Mutating a minibinder against a GIY-YIG domain-containing protein

The target was a GIY-YIG domain-containing protein, with the sequence: MENNNSIWFLYIIRTAKQSLYTGITTDVTRRLHQHQMGKGAKHLKGHKDLTVVYQLSVGQRSTALKLEYRIKQLSKIQKEKLVLLSPNLDELFTFLNLKKIE

The starting minibinder had the sequence: QENLTAADKLILKAVALFQSDPKVASEVRKKAREGAEKGKKDPKAAEKTRKELVDFLARRYPDKLSRKEAEAFLESKFEFYMQN

Every structure and effect described here came from computational prediction, and none was measured.

Design 1 introduced L12Y, R33L and Y81M into the starting binder, the initial running best. Its predicted binding strength was far lower, and no reliable pose emerged. Binder L12 had packed against target I77, R33 had formed a salt bridge with target E91, and R33 and Y81 had hydrogen-bonded to the target backbone at S86 and L85, respectively. Leucine and methionine side chains cannot supply these polar bonds, which may explain the loss.

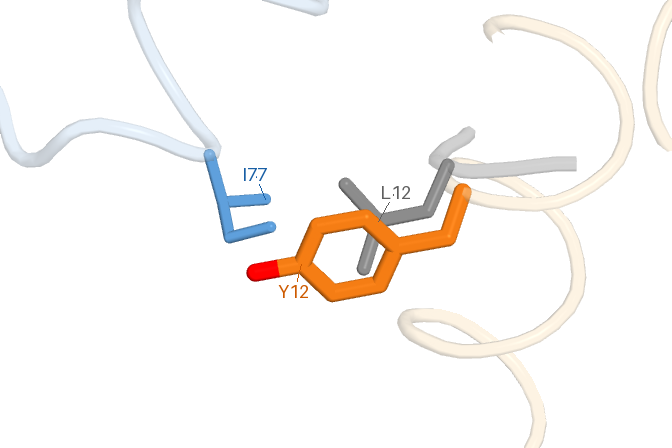
L12Y near target I77, overlaid on the earlier pose, with the old side chain gray, the new one orange and target residues blue. The close-ups each come from a single predicted structure, whose polar contacts are dashed; some don't hold up in repeat predictions, and the text doesn't count them.

In design 2, the I11F and A14K mutations greatly reduced predicted affinity and left the pose uncertain. In the binder's first helix, I11 had rested against target E80 and K81, and A14 against target L84. A rigid ring might have crowded the first site, or a charge might have suited the nonpolar second site poorly.

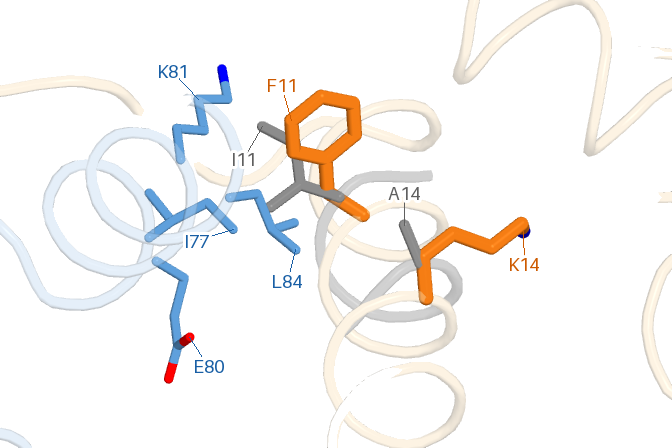
I11F and A14K with target I77, E80, K81 and L84.

After V15A and R33Y in design 3, the binder was predicted to bind more loosely, in a different pose. Binder V15 had packed against target E80 and L84, whereas the shorter alanine only grazed target V83, L84 and S86. Binder Y33 found no stable partner, so both anchors had probably weakened.

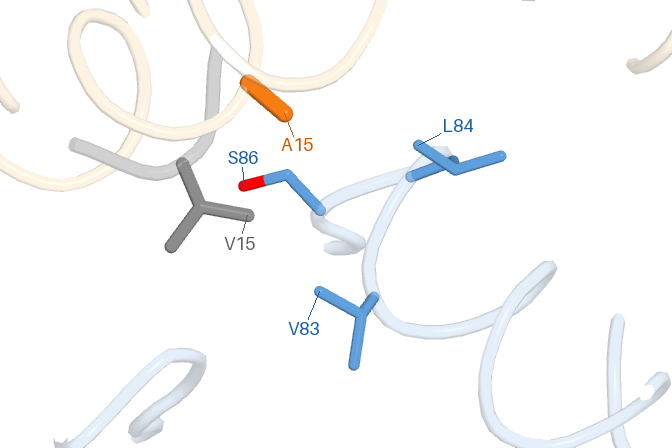
V15A with target V83, L84 and S86, the old binder overlaid on the new pose.

Design 4, with Q19E and E75K, was expected to come out about level with the running best. Binder Q19 had only brushed target R14 and Q18, and glutamate formed a salt bridge with that arginine. Binder position 75 made no lasting contact either way, and binder N84 lost its hydrogen bond to the target D90 backbone. Exposed salt bridges often add little because water competes for the charges. Neither mutation was kept.

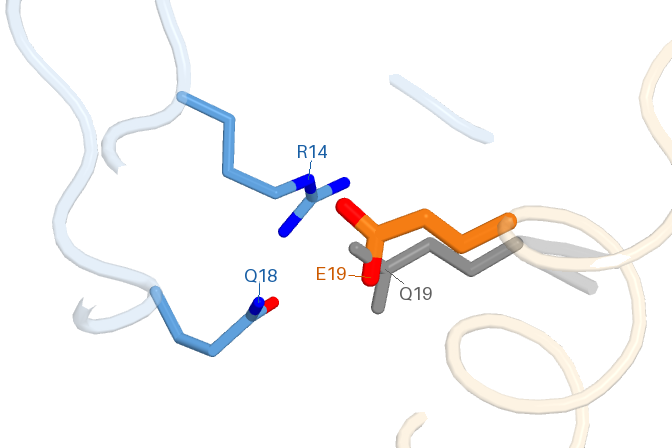
Q19E with target R14 and Q18.

Design 5 combined Q19Y, F80R and Q83E. Of the two, this variant and the running best, the latter was by far the better predicted binder, and the variant had no dependable pose. Binder Q19 and Q83 had been peripheral, but F80, in the fourth helix, had packed against target L85, P87, E91 and F95. Placing a charge on that largely hydrophobic patch was a plausible cause.

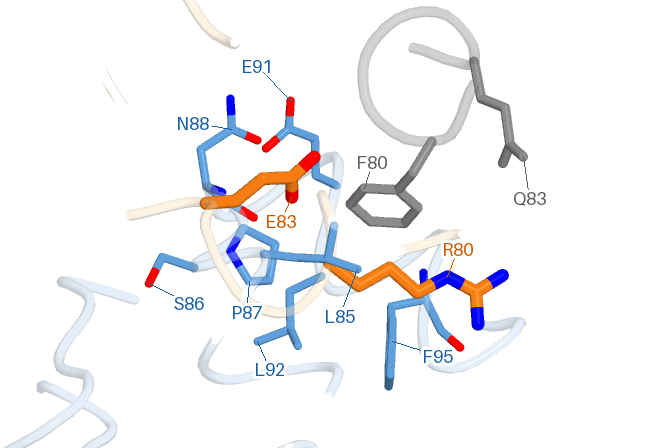
F80R and Q83E, overlaid on the earlier pose, with target residues including L85, P87, E91 and F95.

Predicted binding strength for design 6, carrying I11V and R33N, fell far below the running best, again without a trustworthy pose. Valine offered less surface to target E80 and K81, while asparagine lacked the charge and reach with which binder R33 had engaged target E91.

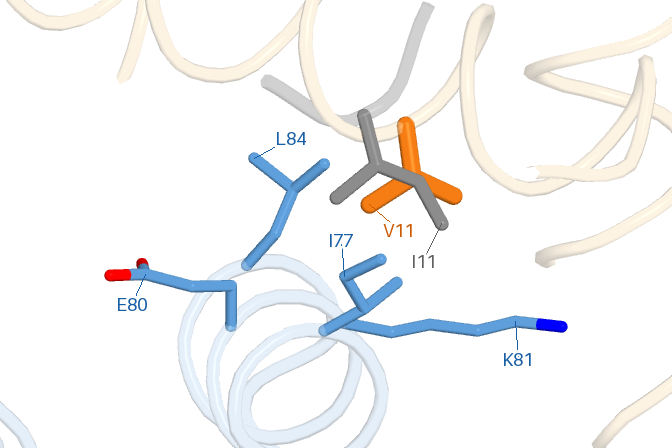
I11V with target I77, E80, K81 and L84.

The V15I, R29K and R33V mutations of design 7 sharply reduced predicted affinity, and the binder could not be placed reliably. The first two were conservative changes at binder positions that had touched target E80 and L84 (V15) and target S86 (R29). Valine at 33 could not form the bridge to target E91, making it a likely but unproven contributor.

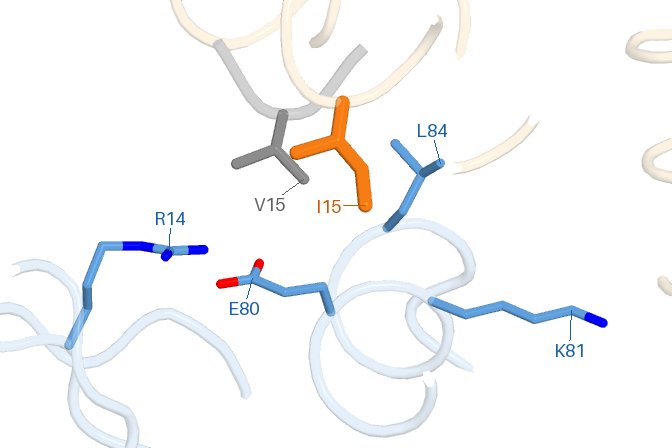
V15I with target R14, E80, K81 and L84.

With Q19R and R33Y, design 8 was predicted to bind much more loosely. Binder R19 gained a hydrogen bond to target Q18, but Y33 merely skimmed target N88 and E91, without arginine's polar bonds. Binder A14 also lost its packing on target L84, and Y81 its packing on target E91. The peripheral gain apparently could not compensate.

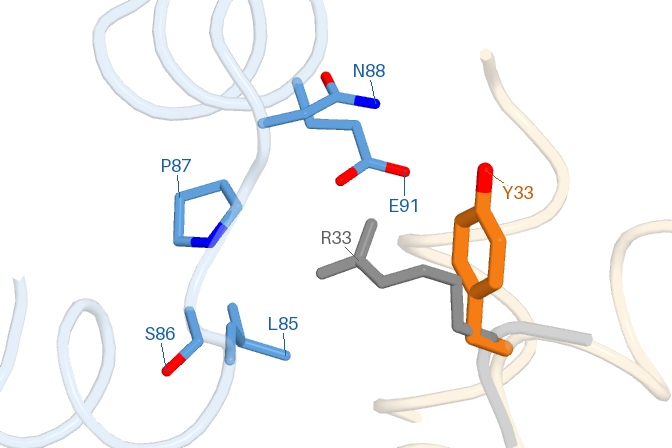
R33Y with target L85, S86, P87, N88 and E91.

Design 9, with D8E and K77M, was expected to come out ahead of the running best. Binder E8 packed against target I77 as aspartate had. Binder M77 gave up lysine's hydrogen bond to the target L84 backbone but still lay against target L85, a natural partner for an uncharged chain. Meanwhile, binder R29 gained hydrogen bonds to the backbone of target V83 and L84, and binder F18 packed on target L84, although Y81 lost its packing on target L85. Neither mutation could be credited alone, and both entered the new running best.

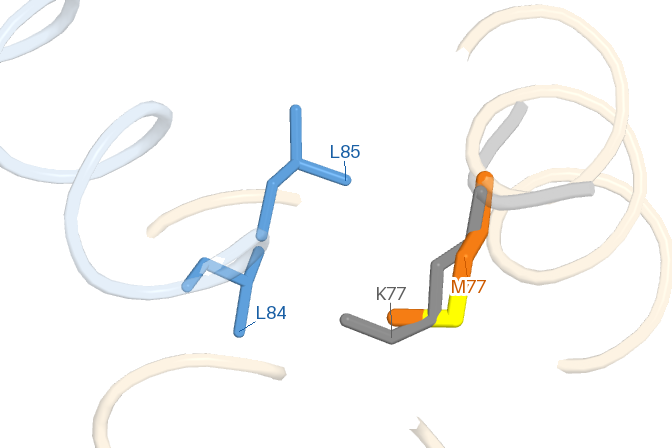
K77M with target L84 and L85.

Between design 10, carrying R29S, M77V and Q83S, and the running best, the prediction strongly favored the running best. Binder V77 still packed against target L85, but S83 scarcely reached target T94. Serine at 29, in the binder's second helix, lost arginine's hydrogen bonds to target V83, L84 and S86, probably because it was too short.

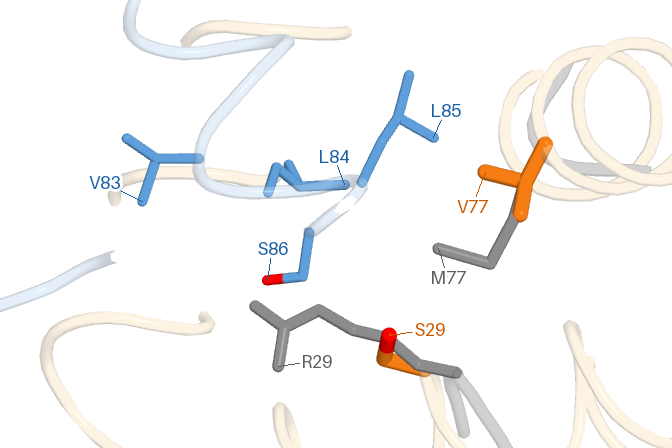
R29S and M77V with target V83, L84, L85 and S86.

Design 11 paired L12I with R29S, and its predicted binding strength was also far lower. Binder I12 preserved the contact with target I77, while S29 again made no hydrogen bonds to the target. Binder A14 and V15 both lost their packing on target L84. The shared mutation suggested that R29 helped hold the first helix against the target.

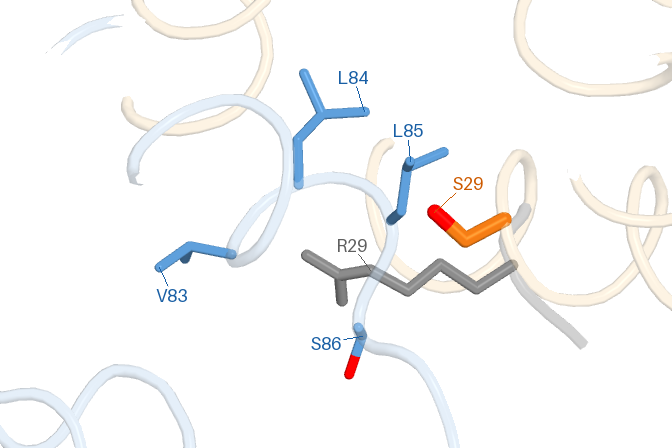
R29S with target V83, L84, L85 and S86.

In design 12, L12A, F18M and R33H greatly reduced predicted affinity. Binder M18 retained packing on target L84, but A12 hardly reached target I77. Histidine, shorter than arginine and mostly uncharged, lost both the bridge to target E91 and the bond to the target S86 backbone. A new hydrogen bond from binder S76 to target K81 was seemingly insufficient.

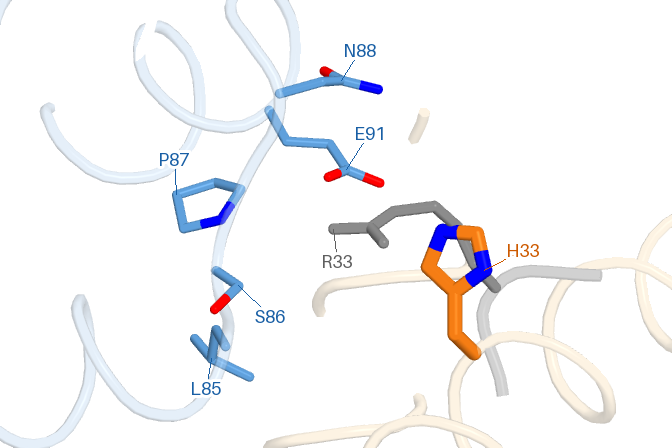
R33H with target L85, S86, P87, N88 and E91.

After A14M, F73A and M82G, design 13 was predicted to bind more tightly. Binder M14 packed against target L84 with a longer nonpolar chain, while A73 gave up phenylalanine's contact with that leucine. Binder position 82 had no persistent target contact before or after, and Y81 regained its packing on target L85. Methionine may have filled space vacated by the ring, though no variant separated the effects. All three mutations were carried into the new running best.

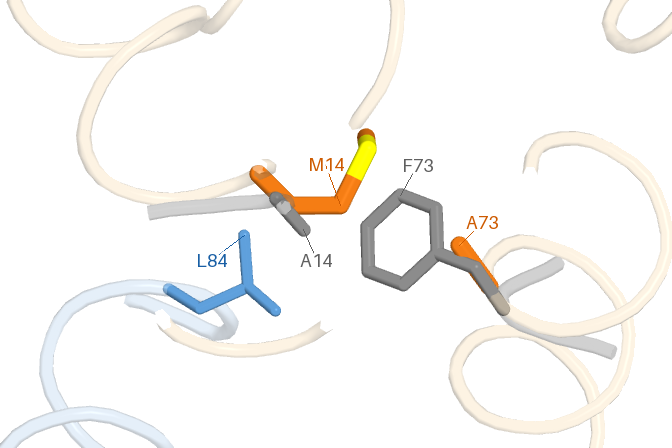
A14M and F73A with target L84.

Design 14, with E8G, F18L and F80H, was expected to fall far behind the running best. Binder L18 still packed on target L84, but G8 had little contact with target I77. Binder H80 lay against target K81 and F95, having left target L85, P87 and E91, and binder M14 and V15 lost their hold on target L84. The more polar ring may have fitted the hydrophobic patch poorly, and glycine may have loosened the first helix.

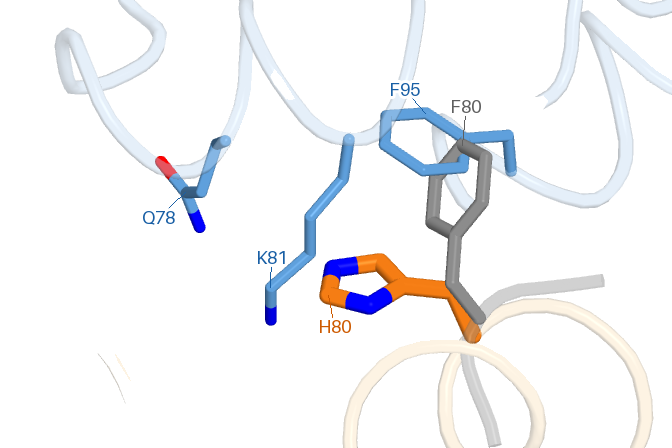
F80H with target Q78, K81 and F95, the old binder overlaid on the new pose.

Design 15 carried V15F and F18H, and the running best was the better predicted binder of the two. Binder H18 kept its contact with target L84, but F15 left that residue and packed against target R14, Q18 and E80. Binder I11 and L12 lost contact with target I77 and E80, respectively, suggesting that the bulky ring had shifted the helix.

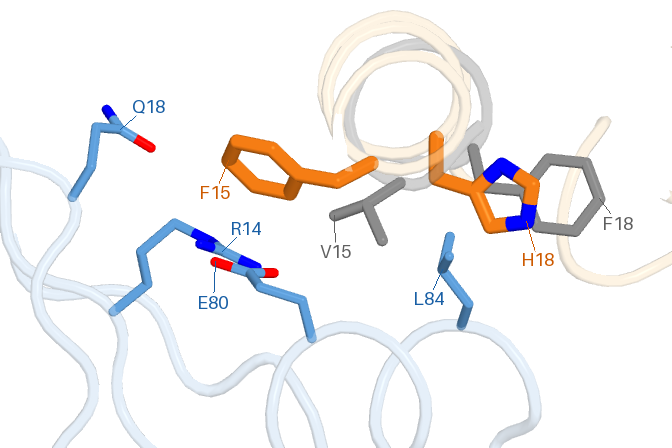
V15F and F18H with target R14, Q18, E80 and L84.

Predicted binding strength for design 16, with E8W and F80V, was lower than for the running best. Binder W8 packed against target I77 as glutamate had. Binder V80 retained target L85 but lost target P87, E91 and F95, so a nonpolar side chain there apparently also needed size.

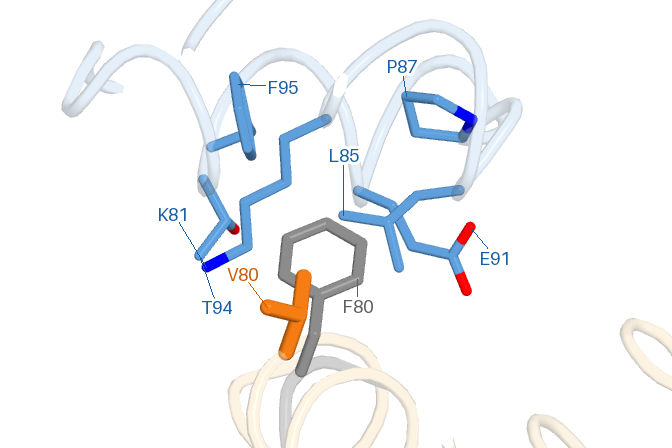
F80V with target K81, L85, P87, E91, T94 and F95.

The R29L and F80N mutations of design 17 caused a large drop in predicted affinity. Leucine could not replace the hydrogen bonds from binder R29 to the backbone of target V83 and L84. Binder N80, small and polar, packed only on target L85. Either loss could have contributed.

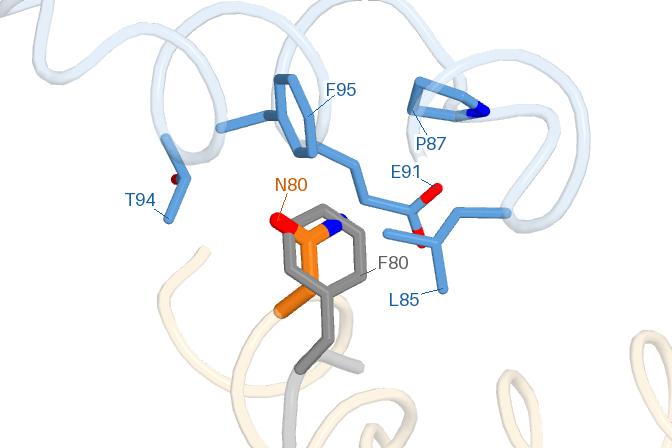
F80N with target L85, P87, E91, T94 and F95.

After L12M, R29Y and R33Y, design 18 was predicted to bind far more loosely. Binder M12 preserved packing on target I77 and E80. The tyrosines kept backbone hydrogen bonds to target L84 and S86, but the bond to target V83 and the bridge to target E91 disappeared, as did binder M77's packing on target L85. Neutral donors seemed to replace the arginines only partly.

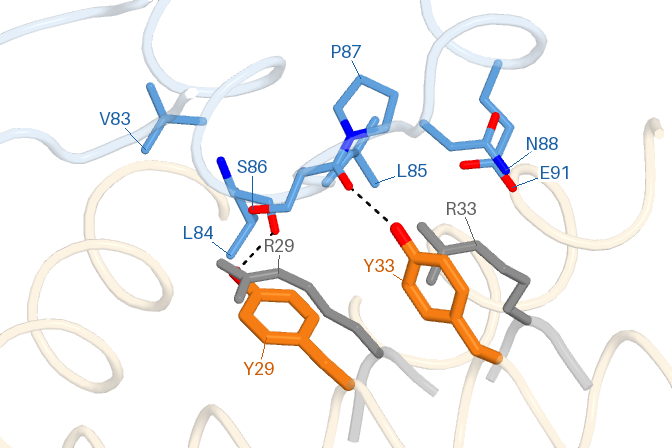
R29Y and R33Y with target residues including V83, L84, S86 and E91.

Design 19, with E8P and Y81R, was expected to come out behind the running best. Binder P8 still touched target I77, although proline can disrupt a helix. Binder R81 kept the hydrogen bond to the target L85 backbone and added a salt bridge with target E91, but lost tyrosine's packing on that leucine. Binder R33 also lost its bond to target S86, perhaps because the arginines competed for space.

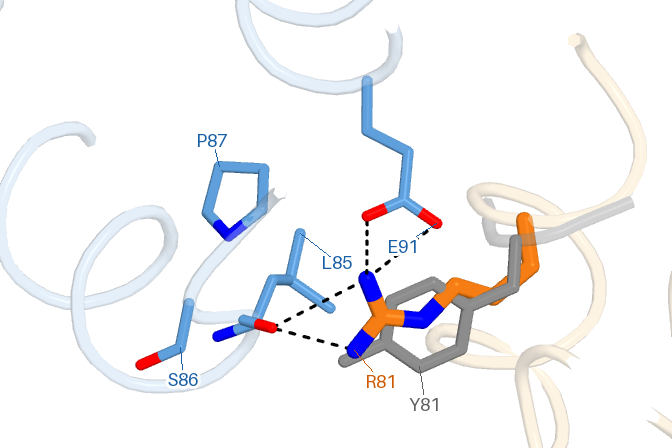
Y81R with target L85, S86, P87 and E91.

The best design overall was design 13, which carried D8E, A14M, F73A, K77M and M82G. It was predicted to bind more tightly than the starting binder, through a confidently modelled interface.

Its sequence was: QENLTAAEKLILKMVALFQSDPKVASEVRKKAREGAEKGKKDPKAAEKTRKELVDFLARRYPDKLSRKEAEAALESMFEFYGQN

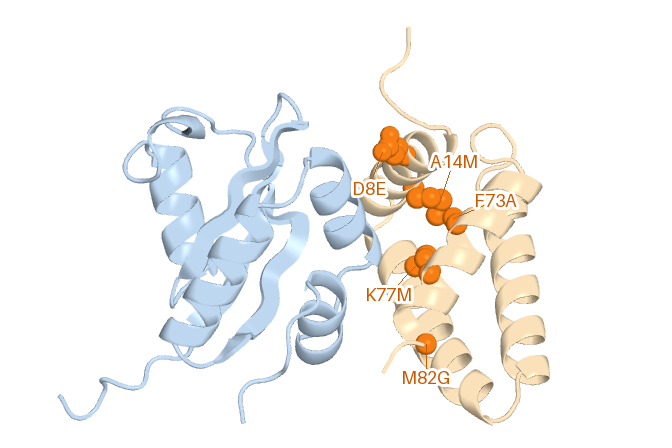
The final complex, with the target pale blue, the binder pale orange and side chains that differ from the start as orange spheres.

The predictions favored nonpolar cover for the target's helical surface from I77 to L85. Binder I11 and L12 covered target I77 and E80, while M14, a compact V15 and F18 surrounded target L84, and M77 met target L85. They also favored a large hydrophobic ring at binder position 80, against target L85, P87, E91 and F95, with Y81 adding both packing and a backbone hydrogen bond.

The favored polar anchors were arginines in the binder's second helix: R29 for the backbone of target V83 and L84, and R33 for the target S86 backbone and the charge of target E91. Because mutations came in groups, each preference remained an inference. The predictions argued against replacing either arginine, placing a small or polar residue at binder position 80, shrinking or enlarging binder V15, or trading established packing for an extra salt bridge.